The starting design was an 82-residue helical minibinder, modelled against the arginine repressor of Actinomycetes.

Target sequence: MTPTPMPQTPNARREAIRDILASEQIGSQKELRERLADKGIEVTQATLSRDLVDMRATKVRTAEGSRVYSVPDIDGALTHEGEGGRLRLQKWCQALLVTSILVDHQLVLRTTVGGANLLGSAIDAVRLEEIAGTIAGDDTILVICRSAADARATQKYLMELAEPGQMPDLD

Starting binder: SLYDEYKRELEGMGLTDDQIADLLSEIIWALFGIEKALQERLAAGIDPGRVRRALREVRRHIRIADRLWALFDRRAARARAQ

Predicted structure:
């Protein structure tokens, strides 16, 4: 069975761009056009450039030193785990995260009073594949992971971000 | 022409046709950013005579850059087919 053709609307095209940039390191518009074509989306160079402007795309540097396209999401975090999104999550983990408790495939995070919605939003913005969803109260976040192994990996990741001395400006 | 002048400059940079096309895609992206900023100034009523003239110039350069992009992209594709 052939896949259902992607709709040709600007919103559908821009969603595909967001998905590609969130999941892959793309350093050229030619490469991005090729990945869109793989999804059945034909776009001119001019249209793609205009989409990137409208989506507020930037190029960010990876840990390997290459420059890749990234777009902000709803909270302004960069989709490709760019330095902005990771740094924002690290900041809020250090400021707000108090404890974490592992329950099967679930993670219960305790925050400072009133911090759950802010930390929860920062977690959602990074779009970790291990996380199926989150529910935030006032000082508690329930993180539902896809498996017990994913919950352990998520706990380790968040607790490491919360550790003092993980800041980029340490001596 | 301006197209021919820019074409000569690009060809003199010591870059492959693929690299030139990539550079032009970056230039087009920057020009659309400038166009958007000018459109916002026009909508705000800021200096409309000068802004309209600048928009015409930016749009002219976008057309030139896009034509150059198409040329170098096609040349790069032909070179790979050989």
């Amino acid at each position: 069975m052939t896949p259902t053709p992607m709709p040709q609307t600007p919103n559908a095209r821009r969603e595909a761009i967001r998905d590609i940039l969130a999941s892959e390191q793309i350093g050229s518009q030619k490469e991005l056009r090729e990945r869109l074509a793989d999804k059945g989306i034909e776009v001119t160079q001019a249209t793609l450039s205009r989409d990137l402007v409208d989506m507020r795309a930037t190029k960010v540097r990876t840990a390997e030193g290459s420059r890749v396209y990234s777009v902000p999401d709803i909270d302004g975090a960069l989709t490709h785990e760019g330095e902005g999104g990771r740094l924002r999550l690290q900041k809020w983990c250090q400021a707000l995260l108090v404890t974490s408790i592992l329950v099967d495939h679930q993670l219960v995070l305790r925050t400072t009073v009133g911090g759950a919605n802010l930390l929860g939003s920062a977690i959602d913005a990074v779009r970790l594949e291990e996380i199926a969803g989150t529910i935030a109260g006032d000082d508690t976040i329930l993180v539902i992971c896809r498996s017990a192994a994913d919950a352990r990996a998520t706990q380790k990741y968040l607790m490491e971000l919360a550790e003092p001395g993980q800041m980029p400006d340490l001596d | 022409s301006l197209y021919d002048e820019y074409k000569r400059e690009l060809e003199g940079m010591g870059l492959t046709d693929d690299q030139i096309a990539d550079l032009l895609s970056e230039i087009i992206w920057a020009l659309f950013g400038i166009e958007k900023a000018l459109q916002e100034r026009l909508a705000a009523g800021i200096d409309p005579g000068r802004v309209r003239r600048a928009l015409r110039e930016v749009r002219r350069h976008i057309r030139i850059a896009d034509r150059l992009w198409a040329l170098f992209d096609r040349r790069a594709a032909r070179a790979r087919a050989q």

All structures and verdicts here were computed predictions, and none was measured in a lab.

The binder lay with its second helix against the target. At the centre, W29 rested on target L52, V53, A57, T58, K59 and Y69, with F32 a turn away. S25, E26, E35 and K36 supplied polar contacts around this aromatic pair, and W69 reached over from helix 3. Below, target residues are always marked as such, and all others are the binder's.

## Round 1

The substitutions were S25→D, W29→F and D47→E. S25 had touched target Q29 and shared a backbone hydrogen bond with it, W29 had covered the central patch, and loop residue D47 had no steady contact. The predicted verdict was strongly destabilizing for binding. The variant could not be placed reliably, though a smaller ring at 29 plausibly covered too little surface.

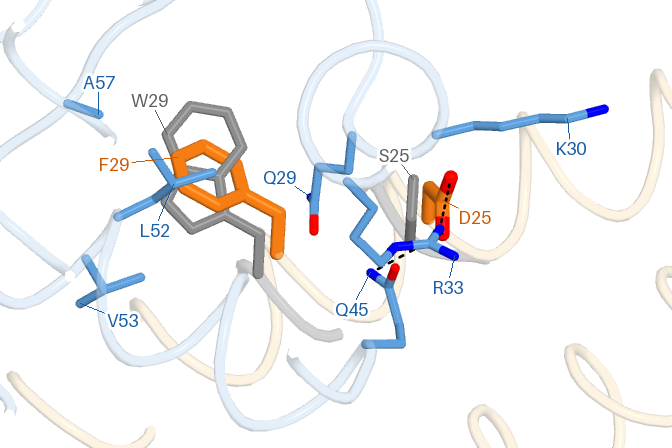
W29→F and S25→D near target Q29, R33, L52 and V53, with old side chains gray, new ones orange and target residues blue. The close-ups each come from a single predicted structure, whose polar contacts are dashed; the discussion ignores those that don't recur across predictions.

## Round 2

W29→N replaced the central tryptophan, while E40→Q and H61→Y changed residues with no lasting target contact. The modelled bond with the target was far weaker than in the incumbent, still the starting design. No dependable pose emerged. Small, polar asparagine was probably a poor partner for target L52 and V53.

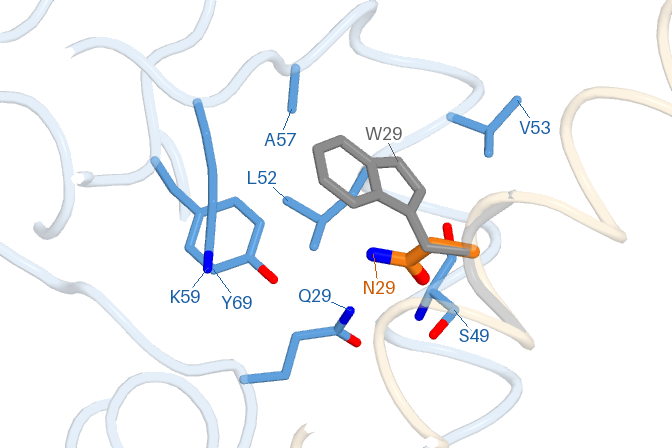
W29→N overlaid on the earlier pose, near target L52, V53 and Y69.

## Round 3

W29→I and W69→T exchanged both interface tryptophans, the second of which had leaned on target R33 and Q45. The pair was worth a look because it severely impaired predicted binding. The new contacts were uncertain. Hydrophobicity alone may not have sufficed at 29, but the loss of W69 could also have been responsible.

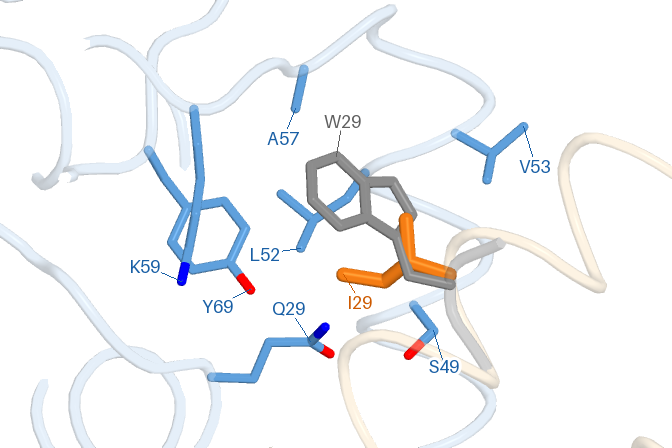
W29→I overlaid on the earlier pose, near target L52, V53 and A57.

## Round 4

This round combined D18→L, W29→Q and F32→Y. D18 had grazed target K30, W29 had held the central patch, and F32 had lain against target A46, S49 and R50. The computed verdict was destabilizing for binding. Without a trustworthy pose, one could only infer that added polarity suited the two packing sites poorly.

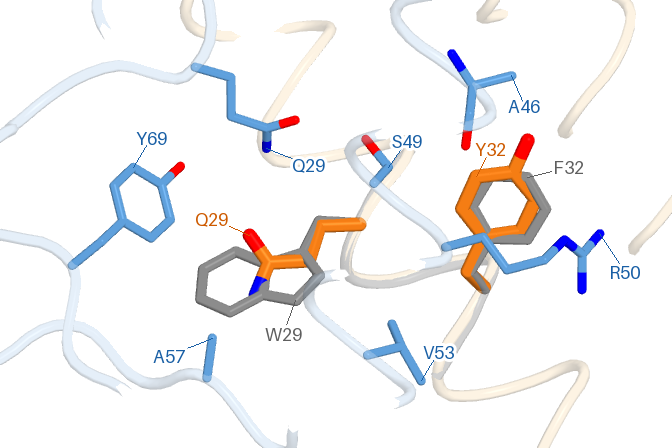
W29→Q and F32→Y overlaid on the earlier pose, near target A46, R50 and V53.

## Round 5

Next came E26→W, K36→R and W69→H. E26 had formed a salt bridge with target K59 and a hydrogen bond to target Y69. K36 had paired with target D54, and W69 had met target R33 and Q45. Predicted binding was much weaker than the incumbent's, and the placement was unresolved. Tryptophan could not replace the charge at 26, which was one likely cost.

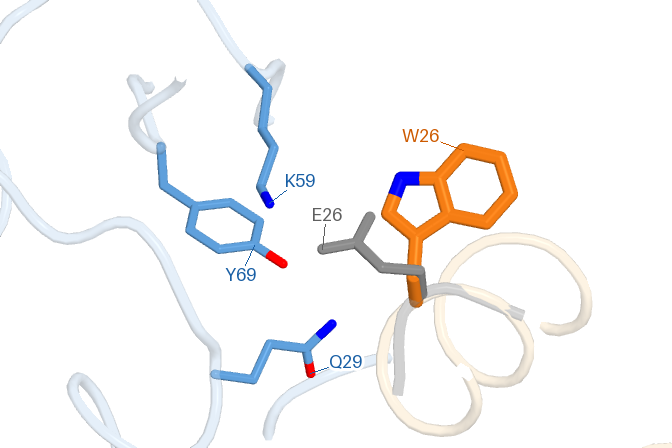
E26→W overlaid on the earlier pose, near target Q29, K59 and Y69.

## Round 6

D22→L changed a residue that had brushed target S28 and K30, and E26→D shortened the acid facing target K59 and Y69. The variant merited a look because it greatly impaired modelled binding. No pose was convincing. Aspartate may have lacked the reach of glutamate, although its effect was not separated from that of D22→L.

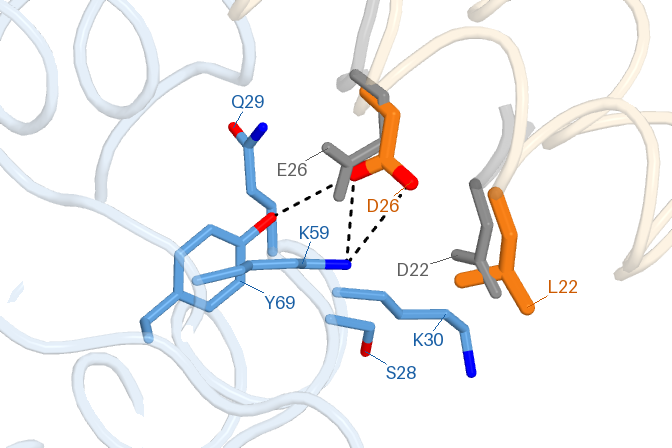
E26→D and D22→L near target S28, K30, K59 and Y69.

## Round 7

S25→D and W29→F, at the contacts with target Q29 and the central patch, came this time with Q39→E, at a position with no regular partner. The prediction was strongly destabilizing for binding, again with no reliable pose. The match with round 1 pointed to one or both of the shared substitutions.

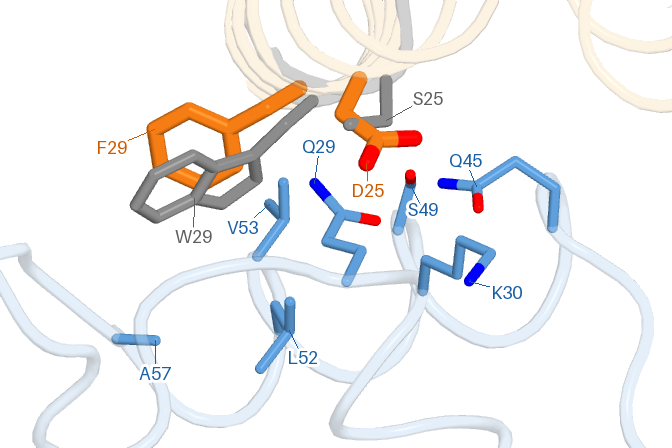
W29→F and S25→D overlaid on the earlier pose, near target Q29, Q45 and L52.

## Round 8

S25→D was paired with D66→S. S25 had sat against target Q29, while D66, on helix 3, had only skimmed target Q45 and A46. The predicted bond was far stronger than in the incumbent, and this variant took its place.

D25 kept the contacts with target Q29 and added a salt bridge to target R33 and a hydrogen bond to target Q45. S66 had no steady contact. The pose shifted: I28 settled on target Q45, W29 gained a backbone hydrogen bond to target S49, and W69 left target R33. A carboxylate meeting both an arginine and an amide was the likeliest explanation, though D66→S may have contributed. In hindsight, W29→F became the main suspect in rounds 1 and 7.

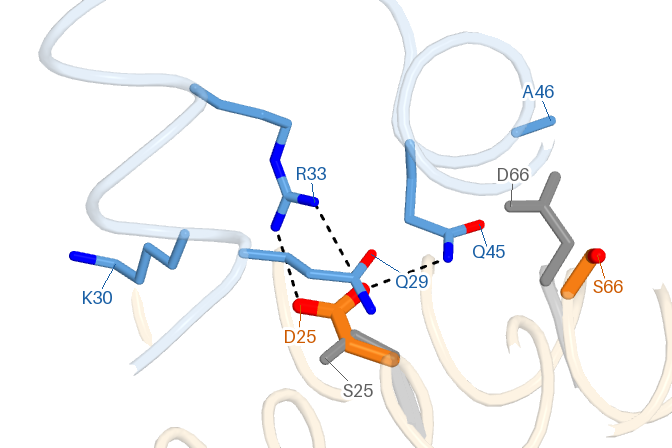
S25→D and D66→S near target Q29, R33, Q45 and A46.

## Round 9

W29→L, F32→Y and W69→H altered the aromatics lying on the central patch, around target R50 and on target Q45, respectively. The set was of interest because it sharply impaired predicted binding. Its pose was too uncertain to read. Packing had probably suffered, but no single substitution could be blamed.

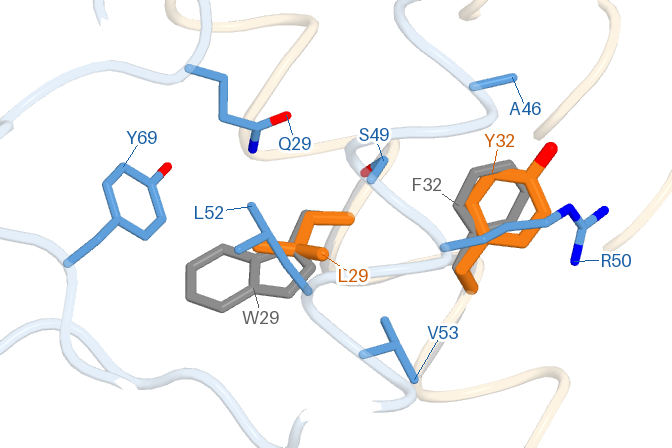
W29→L and F32→Y overlaid on the earlier pose, near target A46, R50 and L52.

## Round 10

The substitutions were E9→A on helix 1, and L71→A and R80→K on helix 3. E9 and L71 had no persistent target contact, and R80 had stood near the like charge of target K30. The computed verdict was stabilizing for binding, and all three were carried into the new incumbent. Neither alanine engaged the target and K80 remained near target K30, so the contacts did not explain the gain.

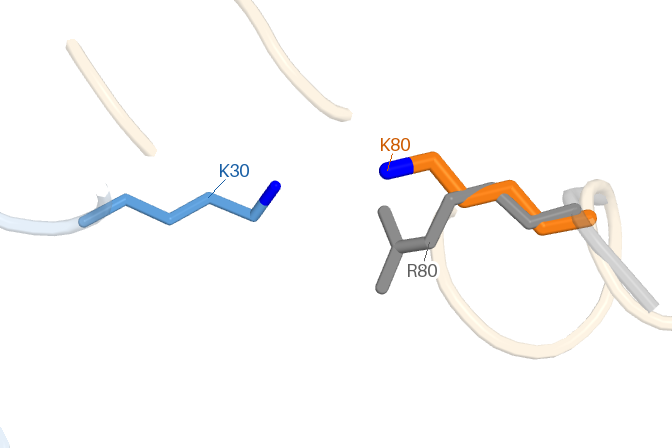
R80→K near target K30, with the old binder overlaid on the new pose.

## Round 11

A9→E restored a glutamate outside the interface, and W29→F changed the ring on the central patch. Modelled binding was far weaker than the incumbent's. F29 touched target L52, V53, A57 and Y69, but lost target T58 and K59 and the backbone hydrogen bond to target S49. This suggested that spanning the patch took the larger indole ring, although the reversal at 9 may have added to the loss.

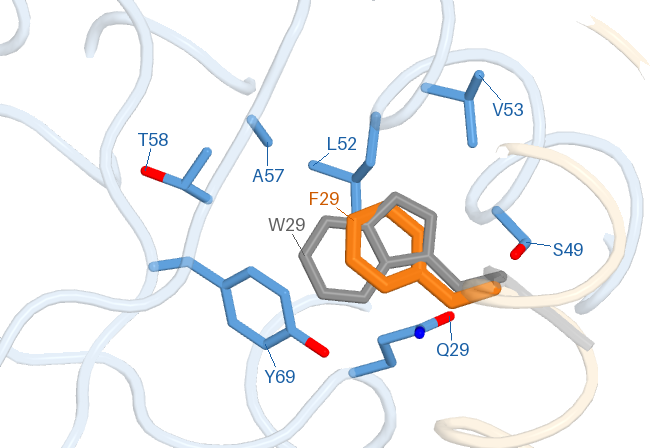
W29→F near target S49, L52, T58 and Y69.

## Round 12

G33→F came with K36→E. G33 had scarcely reached target V53, whereas K36 had rested on it and bridged to target D54. The pair deserved a look because it impaired predicted binding. F33 still only grazed target V53. E36 found a salt bridge with target R56 but put a negative charge beside target D54, probably an unfavorable trade.

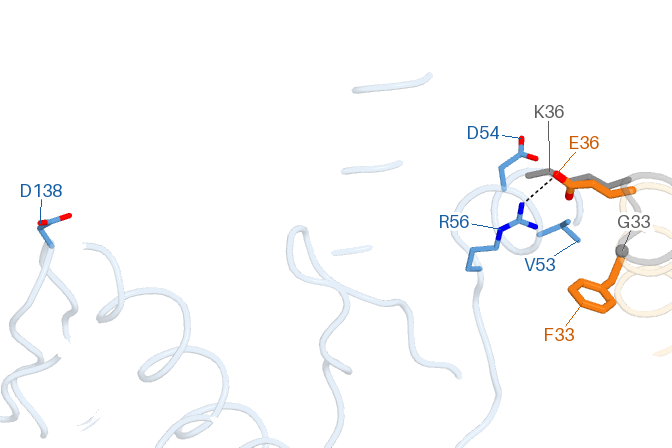
K36→E and G33→F near target V53, D54 and R56.

## Round 13

E26→N and E35→K replaced the acids paired with target K59 and R50, respectively. The predicted verdict was strongly destabilizing for binding. N26 made only glancing contacts and K35 none that held. F32 also came off target R50, and W29 lost its hydrogen bond to target S49. Both basic target residues appeared to favor acidic partners, though the two effects were not separated.

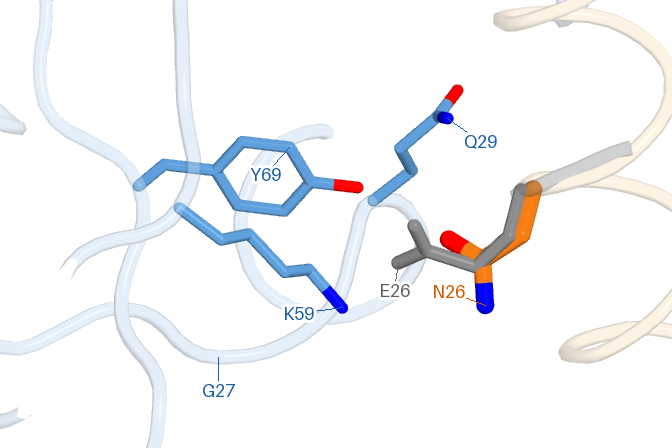
E26→N near target Q29, K59 and Y69.

## Round 14

D25→E lengthened the acid engaging target Q29, R33 and Q45, and E35→K reversed the charge facing target R50. The computed bond was much weaker than in the incumbent. E25 kept the salt bridge and reached the backbone of target Q29 and K30, but no longer hydrogen-bonded to target Q45. K35 had no steady partner, and the hydrogen bonds from E26 to target Y69 and W29 to target S49 disappeared. Both the reversed charge and the extra length may have mattered.

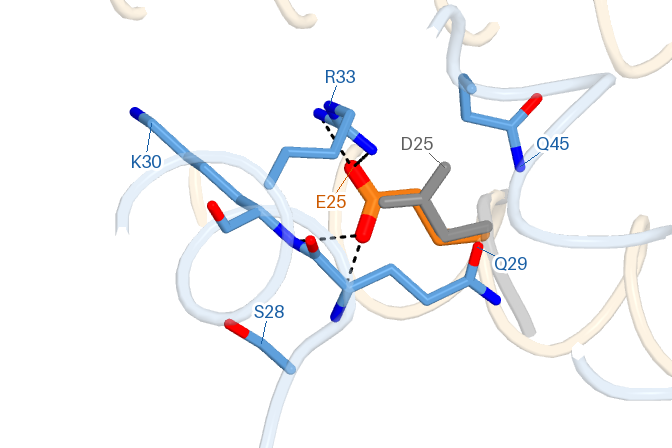
D25→E near target Q29, K30, R33 and Q45.

## Round 15

G33→E added a side chain at the edge of target V53, and W69→T replaced the ring lying on target Q45. The variant was worth noting because it heavily impaired modelled binding. E33 met target V53, but T69 had no stable contact. D25 lost its bridge to target R33, and W29 its hydrogen bond to target S49. W69 may have braced the pose, or E33 may have nudged the helix aside.

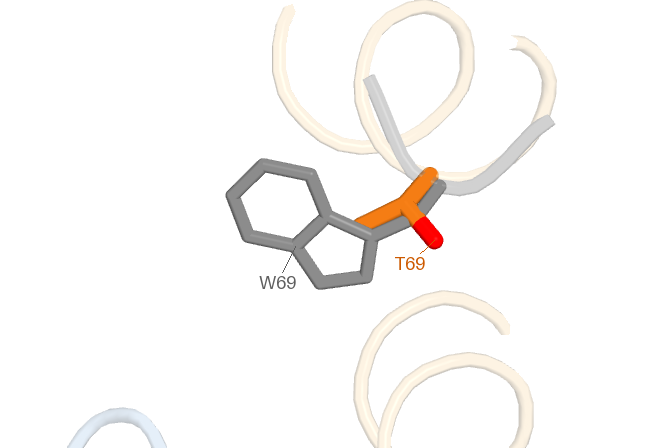
W69→T with the old binder overlaid on the new pose and no target residue close enough to draw.

## Round 16

This round made D18→Q, F32→M and A37→P. D18 had brushed target K30, F32 had covered target A46, S49 and R50, and A37 had no steady contact. The predicted verdict was roughly neutral for binding, and the incumbent stayed. M32 covered the same residues and Q18 settled against target K30, while W29 lost its hydrogen bond to target S49. Flexible, nonpolar methionine seemed an adequate stand-in, although gains and losses could have cancelled, especially with a proline in the helix.

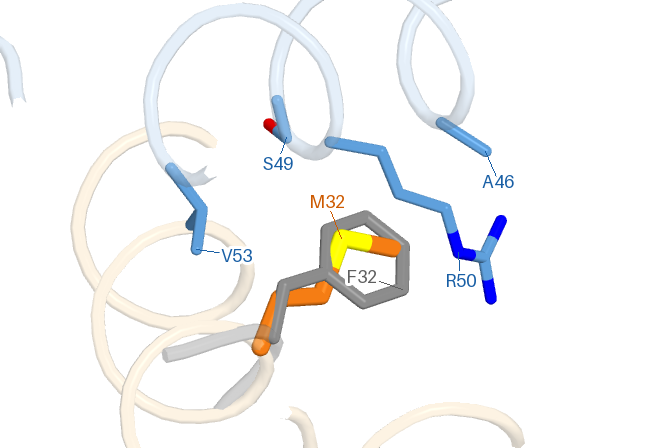
F32→M near target A46, S49 and R50, with the old binder overlaid on the new pose.

## Round 17

D25→E, K36→R and E40→D each preserved charge. D25 had engaged target Q29, R33 and Q45, K36 had met target V53 and D54, and E40 had no regular partner. Predicted binding was far weaker than the incumbent's. R36 kept the lysine's contacts, and E26 gained packing against target K59. As in round 14, E25 held its salt bridge, but the hydrogen bonds from position 25 to target Q45 and W29 to target S49 were gone. The repeat suggested that length mattered at 25 as well as charge.

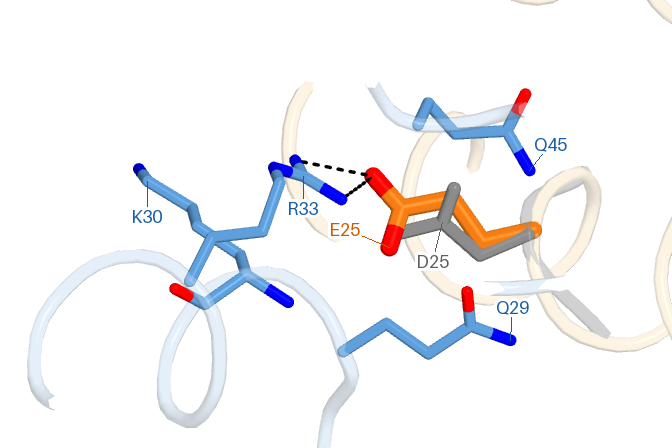
D25→E beside target Q29, K30, R33 and Q45.

## Round 18

D18→G, W29→L and W69→Q changed residues that had, in turn, grazed target K30, spanned the central patch and leaned on target Q45. The set was worth a look because it greatly impaired computed binding. The binder took a different pose, with G18 out of steady contact and Q69 only skimming target Q45. L29 touched target S49, L52, V53 and Y69, but not target A57, T58 or K59. The smaller side chains probably could not hold the earlier arrangement.

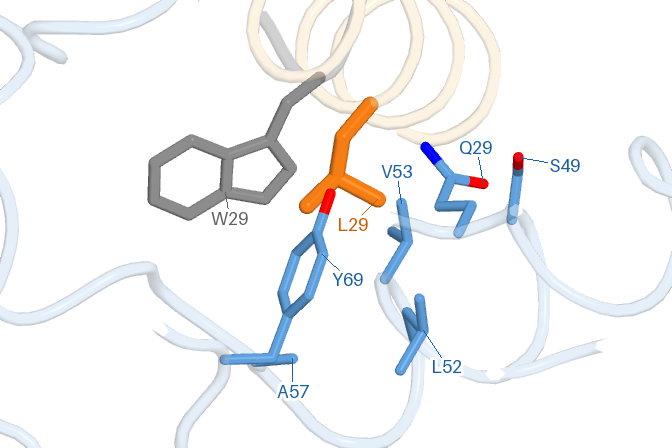
W29→L near target S49, L52, V53 and Y69, with the old binder overlaid on the new pose.

## The resulting design

The best design was the incumbent from round 10, carrying E9→A, S25→D, D66→S, L71→A and R80→K. It was predicted to bind far better than the start, through a confidently modelled interface.

Final binder: SLYDEYKRALEGMGLTDDQIADLLDEIIWALFGIEKALQERLAAGIDPGRVRRALREVRRHIRIASRLWAAFDRRAARAKAQ

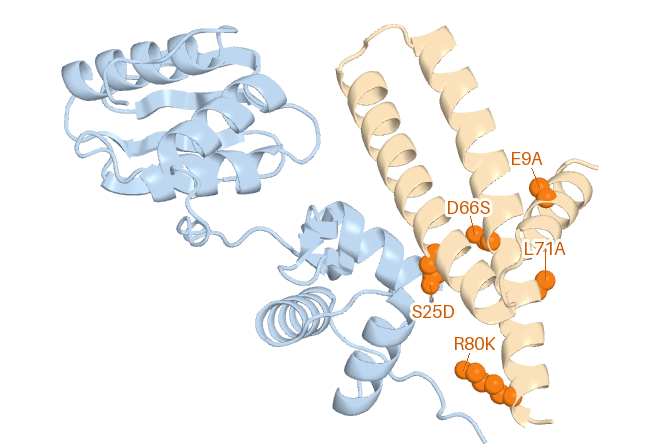
The whole final complex, with the target pale blue, the binder pale orange and side chains that differ from the start as orange spheres.

The predictions favored a helix with a nonpolar centre and matched charges around it. At the centre they preferred tryptophan at 29, spanning target L52, A57, T58, K59 and Y69. Every variant that replaced it fared worse, though each carried other substitutions too. Beside it, I28 and W69 packed against target Q45, and position 32 suited phenylalanine, or possibly methionine, over target A46, S49 and R50.

Around that centre, the predictions favored a short aspartate at 25 for target R33 and Q45, a longer glutamate at 26 for target K59 and Y69, glutamate at 35 for target R50, and lysine at 36 for target D54. They disfavored variants that shrank either tryptophan, reversed the charge at 35 or 36, or put a large side chain at 33. Even variants swapping aspartate and glutamate at 25 or 26 lost predicted binding, so this target appeared to want each charge at a particular reach.